The target was 5-carboxymethyl-2-hydroxymuconate isomerase from Alphaproteobacteria.

Target sequence: MPHVIVEYSANLEDTLDVSGLIDDVHRCAIDSKVADIAAIRTRAERRSNARVGDGNPANAFVHVTARLRIGRSEEIRTALAEALLAVIDKRMTRAFEKHPTAITVEIEEIDNITARKNTVRSAAGRAA

Starting minibinder sequence: GFEKLAKKLKKYAKKLGLKGLVMMPVPLDGRIIFIVVYTRFKNKKKSEKKYKKTEKKLVKKIKKFLKKNGVDLKKVDIKVRIFIKDQ

A model of the two together, with the target as the first chain:
């Protein structure tokens, strides 16, 4: 049930390949083996109303929340956070040239009692 | 793949008094970034400077170990973090 949520300030739109970042972040979550691939959902949210640091309009941010069920060790959660940070950093090369940018990653845990899911079904299964 | 390498790194780390190892490979742009996290339970208070120095030494030793085992270091980055578990 990992939800990987990317938030970014709108002033990054012209220098950040958001689609590529989503792909890289999603692949990172898959490769981390913290959950089954079918359980991973990755998305990005554009934030048009943001203030970063001293409020200069050029200042930007990228923040990733990875929401996991409890049960992963502190070592695994730390490794995932560092992996996601590395992925974001690689995508920010052009943006860093124009924008002072704050990059953060947080791993958020939820208990196993309240999480529910249904099985993902393929379009082929429906067509049959 | 990486399982044999991870086992060798765990054995090496135990010689340094570290427990717990997570090695997470991050393939990116034709390279692999290895995120390596070790735990150490707090036996005595140590400064943060000493742990950062140990992390740097571990990067060098892990690179040497990877090279001896046939890994092309030109396409590898290594980031090591020692996590100190408090009560």
């Amino acid at each position: 049930m990992p939800h990987v949520i990317v938030e970014y300030s709108a002033n990054l739109e012209d220098t950040l390949d958001v689609s590529g970042l989503i792909d890289d972040v999603h692949r990172c979550a898959i490769d981390s083996k913290v959950a089954d691939i079918a359980a991973i959902r990755t998305r990005a949210e554009r934030r048009s109303n943001a203030r970063v640091g001293d409020g200069n309009p050029a200042n930007a941010f990228v923040h990733v929340t990875a929401r996991l069920r409890i049960g992963r060790s502190e070592e695994i959660r730390t490794a995932l956070a560092e992996a996601l940070l590395a992925v974001i950093d690689k995508r920010m090369t052009r943006a860093f040239e124009k924008h002072p940018t704050a990059i953060t990653v947080e791993i958020e845990e939820i208990d196993n009692i309240t999480a529910r899911k249904n099985t993902v079904r393929s379009a082929a299964g429906r067509a049959a | 793949g990486f399982e044999k390498l991870a086992k060798k790194l765990k054995k090496y780390a135990k010689k340094l008094g570290l427990k717990g190892l997570v090695m997470m490979p991050v393939p990116l742009d034709g390279r692999i970034i290895f995120i390596v996290v070790y735990t150490r339970f707090k036996n005595k208070k140590k400064s943060e400077k000493k742990y950062k120095k140990t992390e740097k030494k571990l990067v060098k030793k892990i690179k040497k170990f990877l090279k001896k085992n046939g890994v092309d270091l030109k396409k590898v980055d290594i980031k090591v973090r020692i996590f100190i578990k408090d009560q």

Binding was never measured; all structures and outcomes described here are computational predictions.

The first mutant of the binder was V26A/F83W. In the starting design, the initial reference, V26 on strand 1 lay against target A83, and F83 on strand 3 against target E74. Carrying both mutations, the binder was predicted to be weaker than the reference. It could not be placed reliably on the target; lost nonpolar surface at position 26 or excess bulk at 83 may have been responsible.

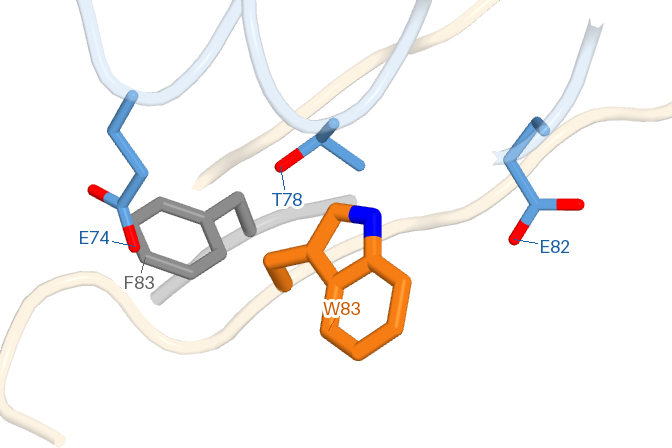
F83W near target E74, T78 and E82, with the old side chain gray, the new one orange and target residues blue. Here and below, any dashes link polar atoms that lie close in one sampled model; only those that persist from model to model count as bonds in the text.

V22I/R31T/I35N altered strands 1 and 2. Binder V22 touched target E75, I76 and A79, R31 sat near the like-charged target K90, and I35 covered target A79, E82 and A83. The mutant was expected to fall far short of the reference in binding. Its contacts were uncertain, but a polar amide facing alanines could have outweighed any relief of charge repulsion.

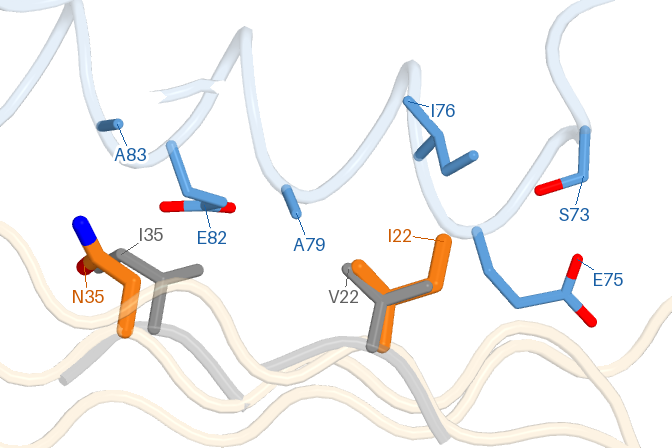
V22I/I35N overlaid on the reference pose, with target E75, I76, A79, E82 and A83.

V37Y/R81N replaced a strand 2 valine resting on target E75, T78 and A79, and a strand 3 arginine salt-bridged to target E82. The predicted effect on affinity was detrimental. No dependable binding mode emerged; crowding by tyrosine and loss of the charge pair were both plausible causes.

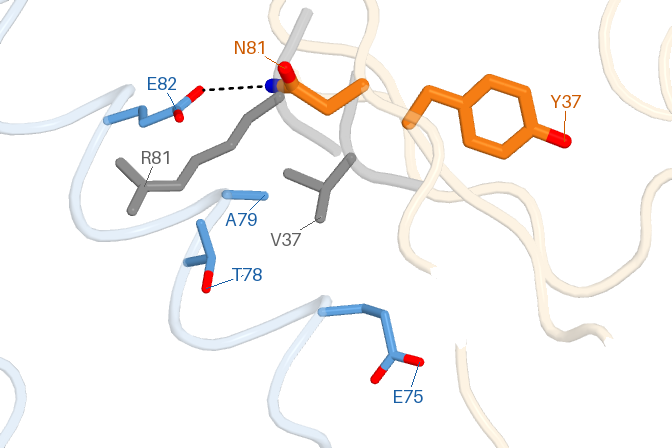
V37Y/R81N with target E75, T78, A79 and E82.

L28V shortened a strand 1 side chain that contacted target D24 and K90. The mutant was predicted to show much weaker binding than the reference. Although its placement was unresolved, the shorter, β-branched valine probably could not reach the surface that leucine covered.

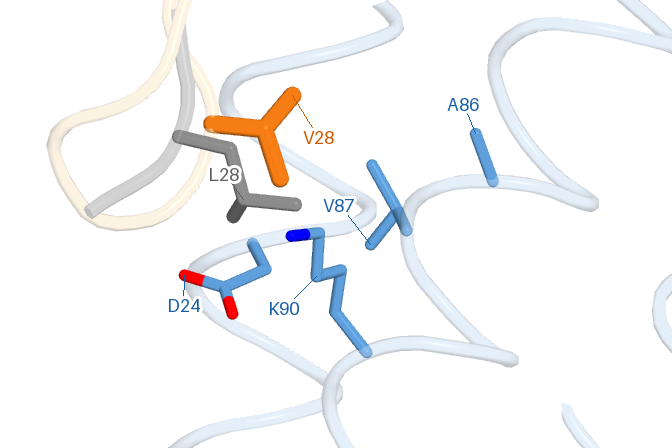
L28V overlaid on the reference pose, with target D24, A86, V87 and K90.

M24N changed the strand 1 methionine nestled against target S32, A79 and L80. With asparagine there, the binder was modelled as far weaker than the reference. It found no convincing position, suggesting that a short polar side chain was poorly suited to this largely nonpolar patch.

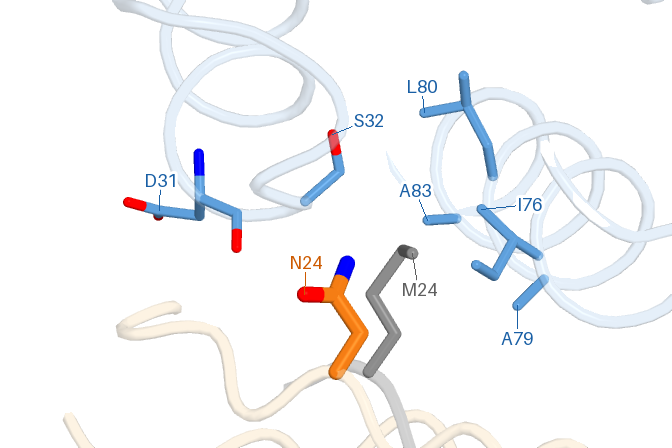
M24N overlaid on the reference pose, with target S32, A79 and L80.

V22L/M24Q/I33L changed the same methionine, the valine beside target E75, I76 and A79, and a strand 2 isoleucine that grazed target A86. Given these mutations, binding was expected to fall short of the reference. New contacts could not be assigned. Glutamine approximates methionine in length, so its polarity may have mattered, although neither leucine could be excluded.

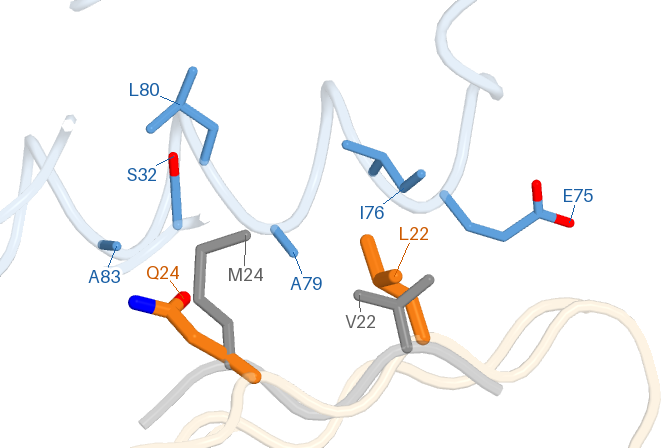
V22L/M24Q overlaid on the reference pose, with target S32, E75, I76, A79 and L80.

I33V/R81K/K85R made conservative exchanges at the salt bridge to target E82 and at the marginal contacts of binder I33 and K85 with target A86 and E74, respectively. The computed effect on affinity was strongly detrimental. Charges were preserved and no reliable complex was obtained, leaving the loss unexplained.

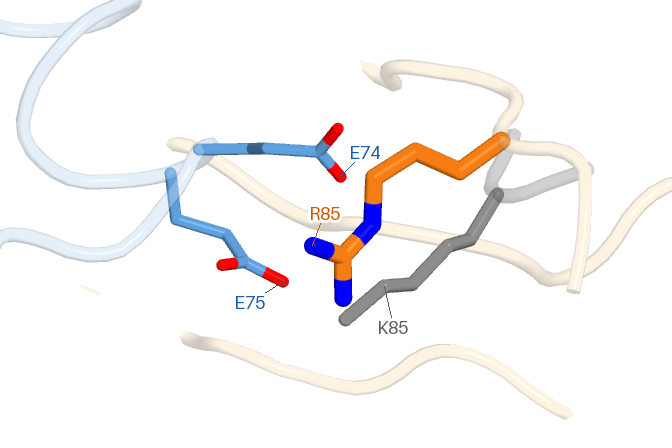
K85R overlaid on the reference pose, with target E74 and E75.

V22D/V37R introduced charges in place of two valines that both touched target E75 and A79. The mutant was predicted to bind much more weakly than the reference. Its orientation was uncertain. Burying either charge was probably costly, and the aspartate may also have repelled target E75.

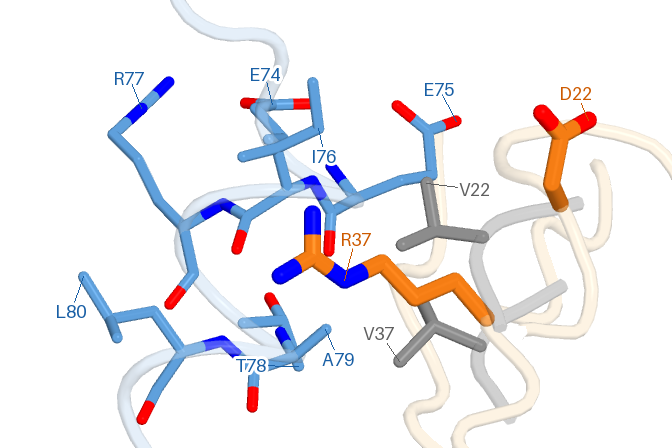
V22D/V37R overlaid on the reference pose, with target E75, I76, T78 and A79.

K46N/F83M changed a loop lysine with no persistent target contact and the phenylalanine beside target E74. Carrying this pair, the binder was predicted to be stronger than the reference, which it replaced. Binder N46 made no lasting contact, whereas M83 touched target E74, E75 and T78, and binder L28 gained target V87. Flexible methionine may have fitted the helix better than a rigid ring, though the two mutations were not tested separately.

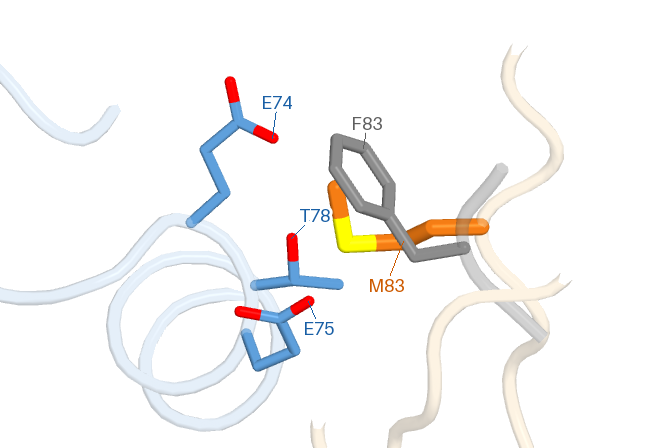
F83M with target E74, E75 and T78.

L28F/K85E altered the leucine contacting target D24, V87 and K90, and a strand 3 lysine now salt-bridged to target E74. The mutant was expected to fall below the reference in binding. F28 exchanged target V87 for R91, and E85 had no stable partner. Binder I33 and D77 gained contacts with target K90, while binder V26 lost target A83. Charge reversal beside a glutamate was a plausible cause, as was repacking around the larger ring.

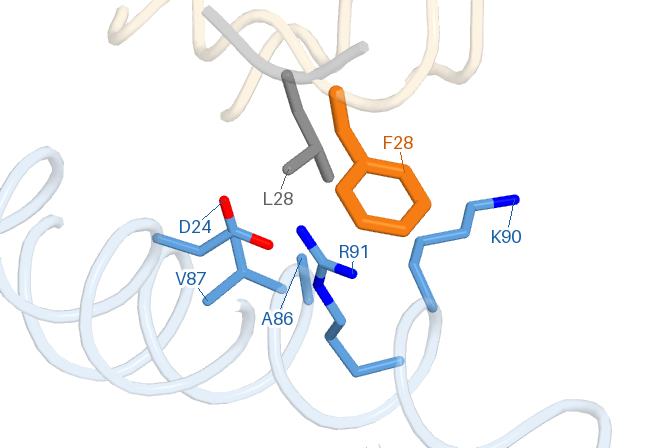
L28F with target D24, V87, K90 and R91.

M24V/M83R replaced the methionine on target S32, A79 and L80 and the one on target E74, E75 and T78. The predicted effect on affinity was severely detrimental. No trustworthy arrangement was found. Valine may have been too short, and arginine may have packed poorly despite the nearby glutamates.

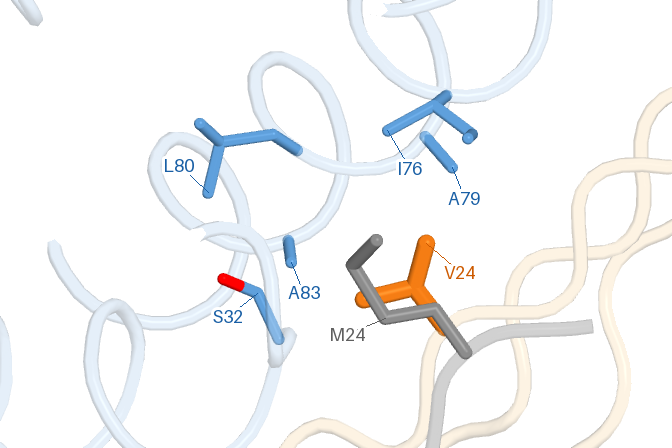
M24V overlaid on the reference pose, with target S32, A79 and L80.

G20N added a side chain at a loop position that had no regular contact with the target. The mutant was predicted to show much stronger binding and became the reference. N20 lay against target E75 and hydrogen-bonded to it, while binder R81 lost packing against target E82 but kept its salt bridge. The amide, a donor suited to a carboxylate, probably anchored the loop.

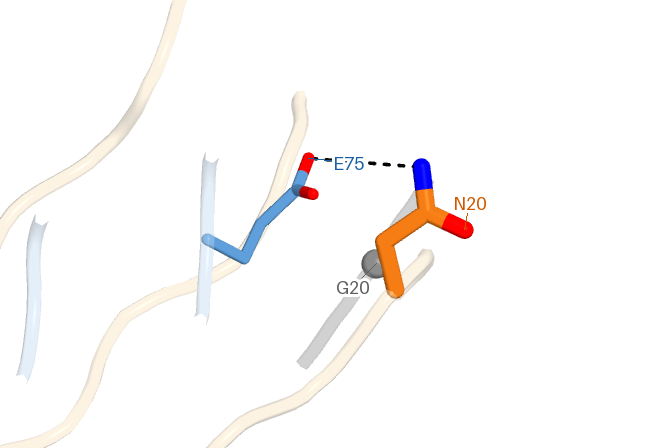
G20N with target E75.

V22D/K79F/R81K changed the valine on target E75 and I76 and two strand 3 residues salt-bridged to target E82. With these mutations, the binder was modelled as far weaker than the reference. Its interface was undefined; an acid beside target E75 and disrupted pairing with target E82 could each have contributed.

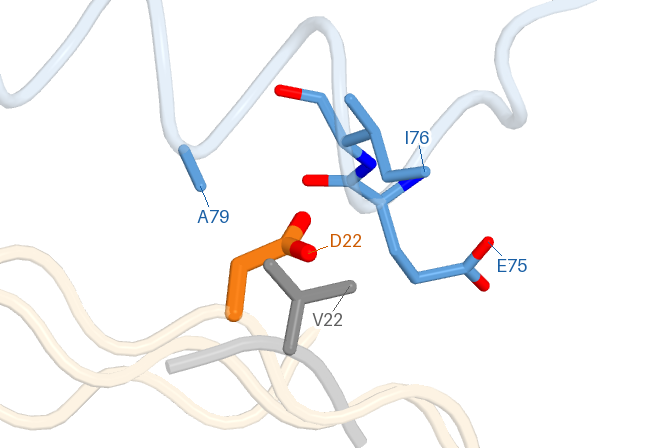
V22D overlaid on the reference pose, with target E75, I76 and A79.

N20I/M83R replaced the asparagine bonded to target E75 and the methionine spanning target E74, E75 and T78. Given both mutations, the binder was expected to trail the reference by a wide margin. It could not be positioned with confidence. Isoleucine lacks a side-chain hydrogen-bond donor, and arginine may again have substituted poorly for methionine.

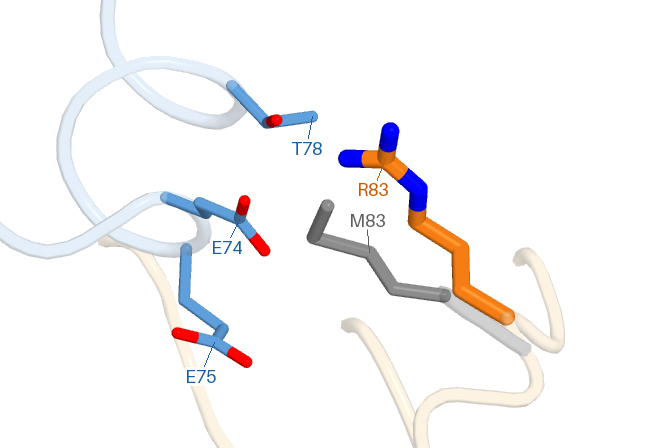
M83R overlaid on the reference pose, with target E74, E75 and T78.

P27I/D29E/T39S altered a strand 1 proline that brushed target D31, a loop aspartate against target K90, and a strand 2 threonine hydrogen-bonded to target E75. The predicted effect on affinity was beneficial, and the mutant became the reference. I27 formed a backbone hydrogen bond to target D31, E29 had no consistent contact, and S39 kept the bond to target E75 while packing against it. Binder V26 shifted from target A83 to C28, binder L28 from target K90 to R27, and binder I33 settled against target A86. Replacing proline frees a backbone NH, which may have helped, but no mutation was isolated.

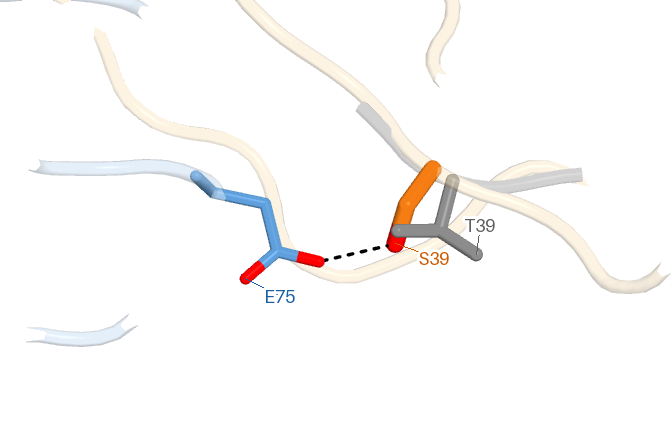
T39S with target E75.

P25F/L28F/K79Q changed a strand 1 proline in slight contact with target D31, the leucine on target D24 and R27, and the lysine against target E82. The mutant was predicted to show far weaker binding than the reference. Its contacts were indeterminate, but two aromatic rings may have crowded strand 1, and glutamine removed a positive charge near target E82.

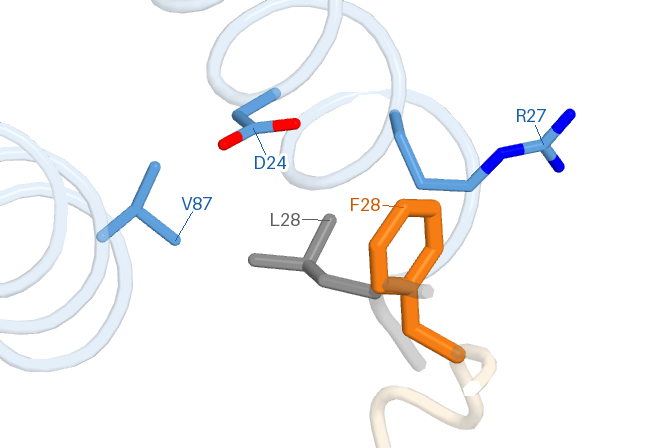
L28F overlaid on the reference pose, with target D24, R27 and V87.

The best design carried G20N/P27I/D29E/T39S/K46N/F83M and was predicted to bind far better than the starting design, with a confidently modelled interface.

Final sequence: GFEKLAKKLKKYAKKLGLKNLVMMPVILEGRIIFIVVYSRFKNKKNSEKKYKKTEKKLVKKIKKFLKKNGVDLKKVDIKVRIMIKDQ

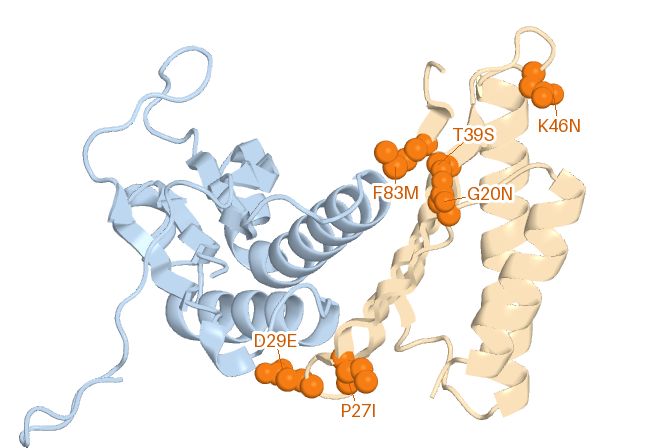
The final complex, with the target pale blue, the binder pale orange and side chains differing from the start as orange spheres.

Overall, the predictions favored strands presenting nonpolar, nonaromatic side chains to the target helices: binder V22, M24, I35, V37 and M83 along target E74 to A83, and binder V26 and L28 against target D24, R27 and C28. Single mutations supported methionine over asparagine at binder position 24, leucine over valine at 28, and asparagine over glycine at 20, although N20 retained only its packing against target E75 in the final model. Around this core, the favored binder offered a hydroxyl at 39 to target E75, a backbone hydrogen bond at 27 to target D31, and salt bridges from R81 to target E82, K85 to target E74 and E75, and D77 to target K90. On the less direct evidence of combined mutations, the predictions disfavored charges at binder positions 22, 37 and 83, a polar residue at 35, aromatic rings at 28 and 37, and loss of positive charge along strand 3.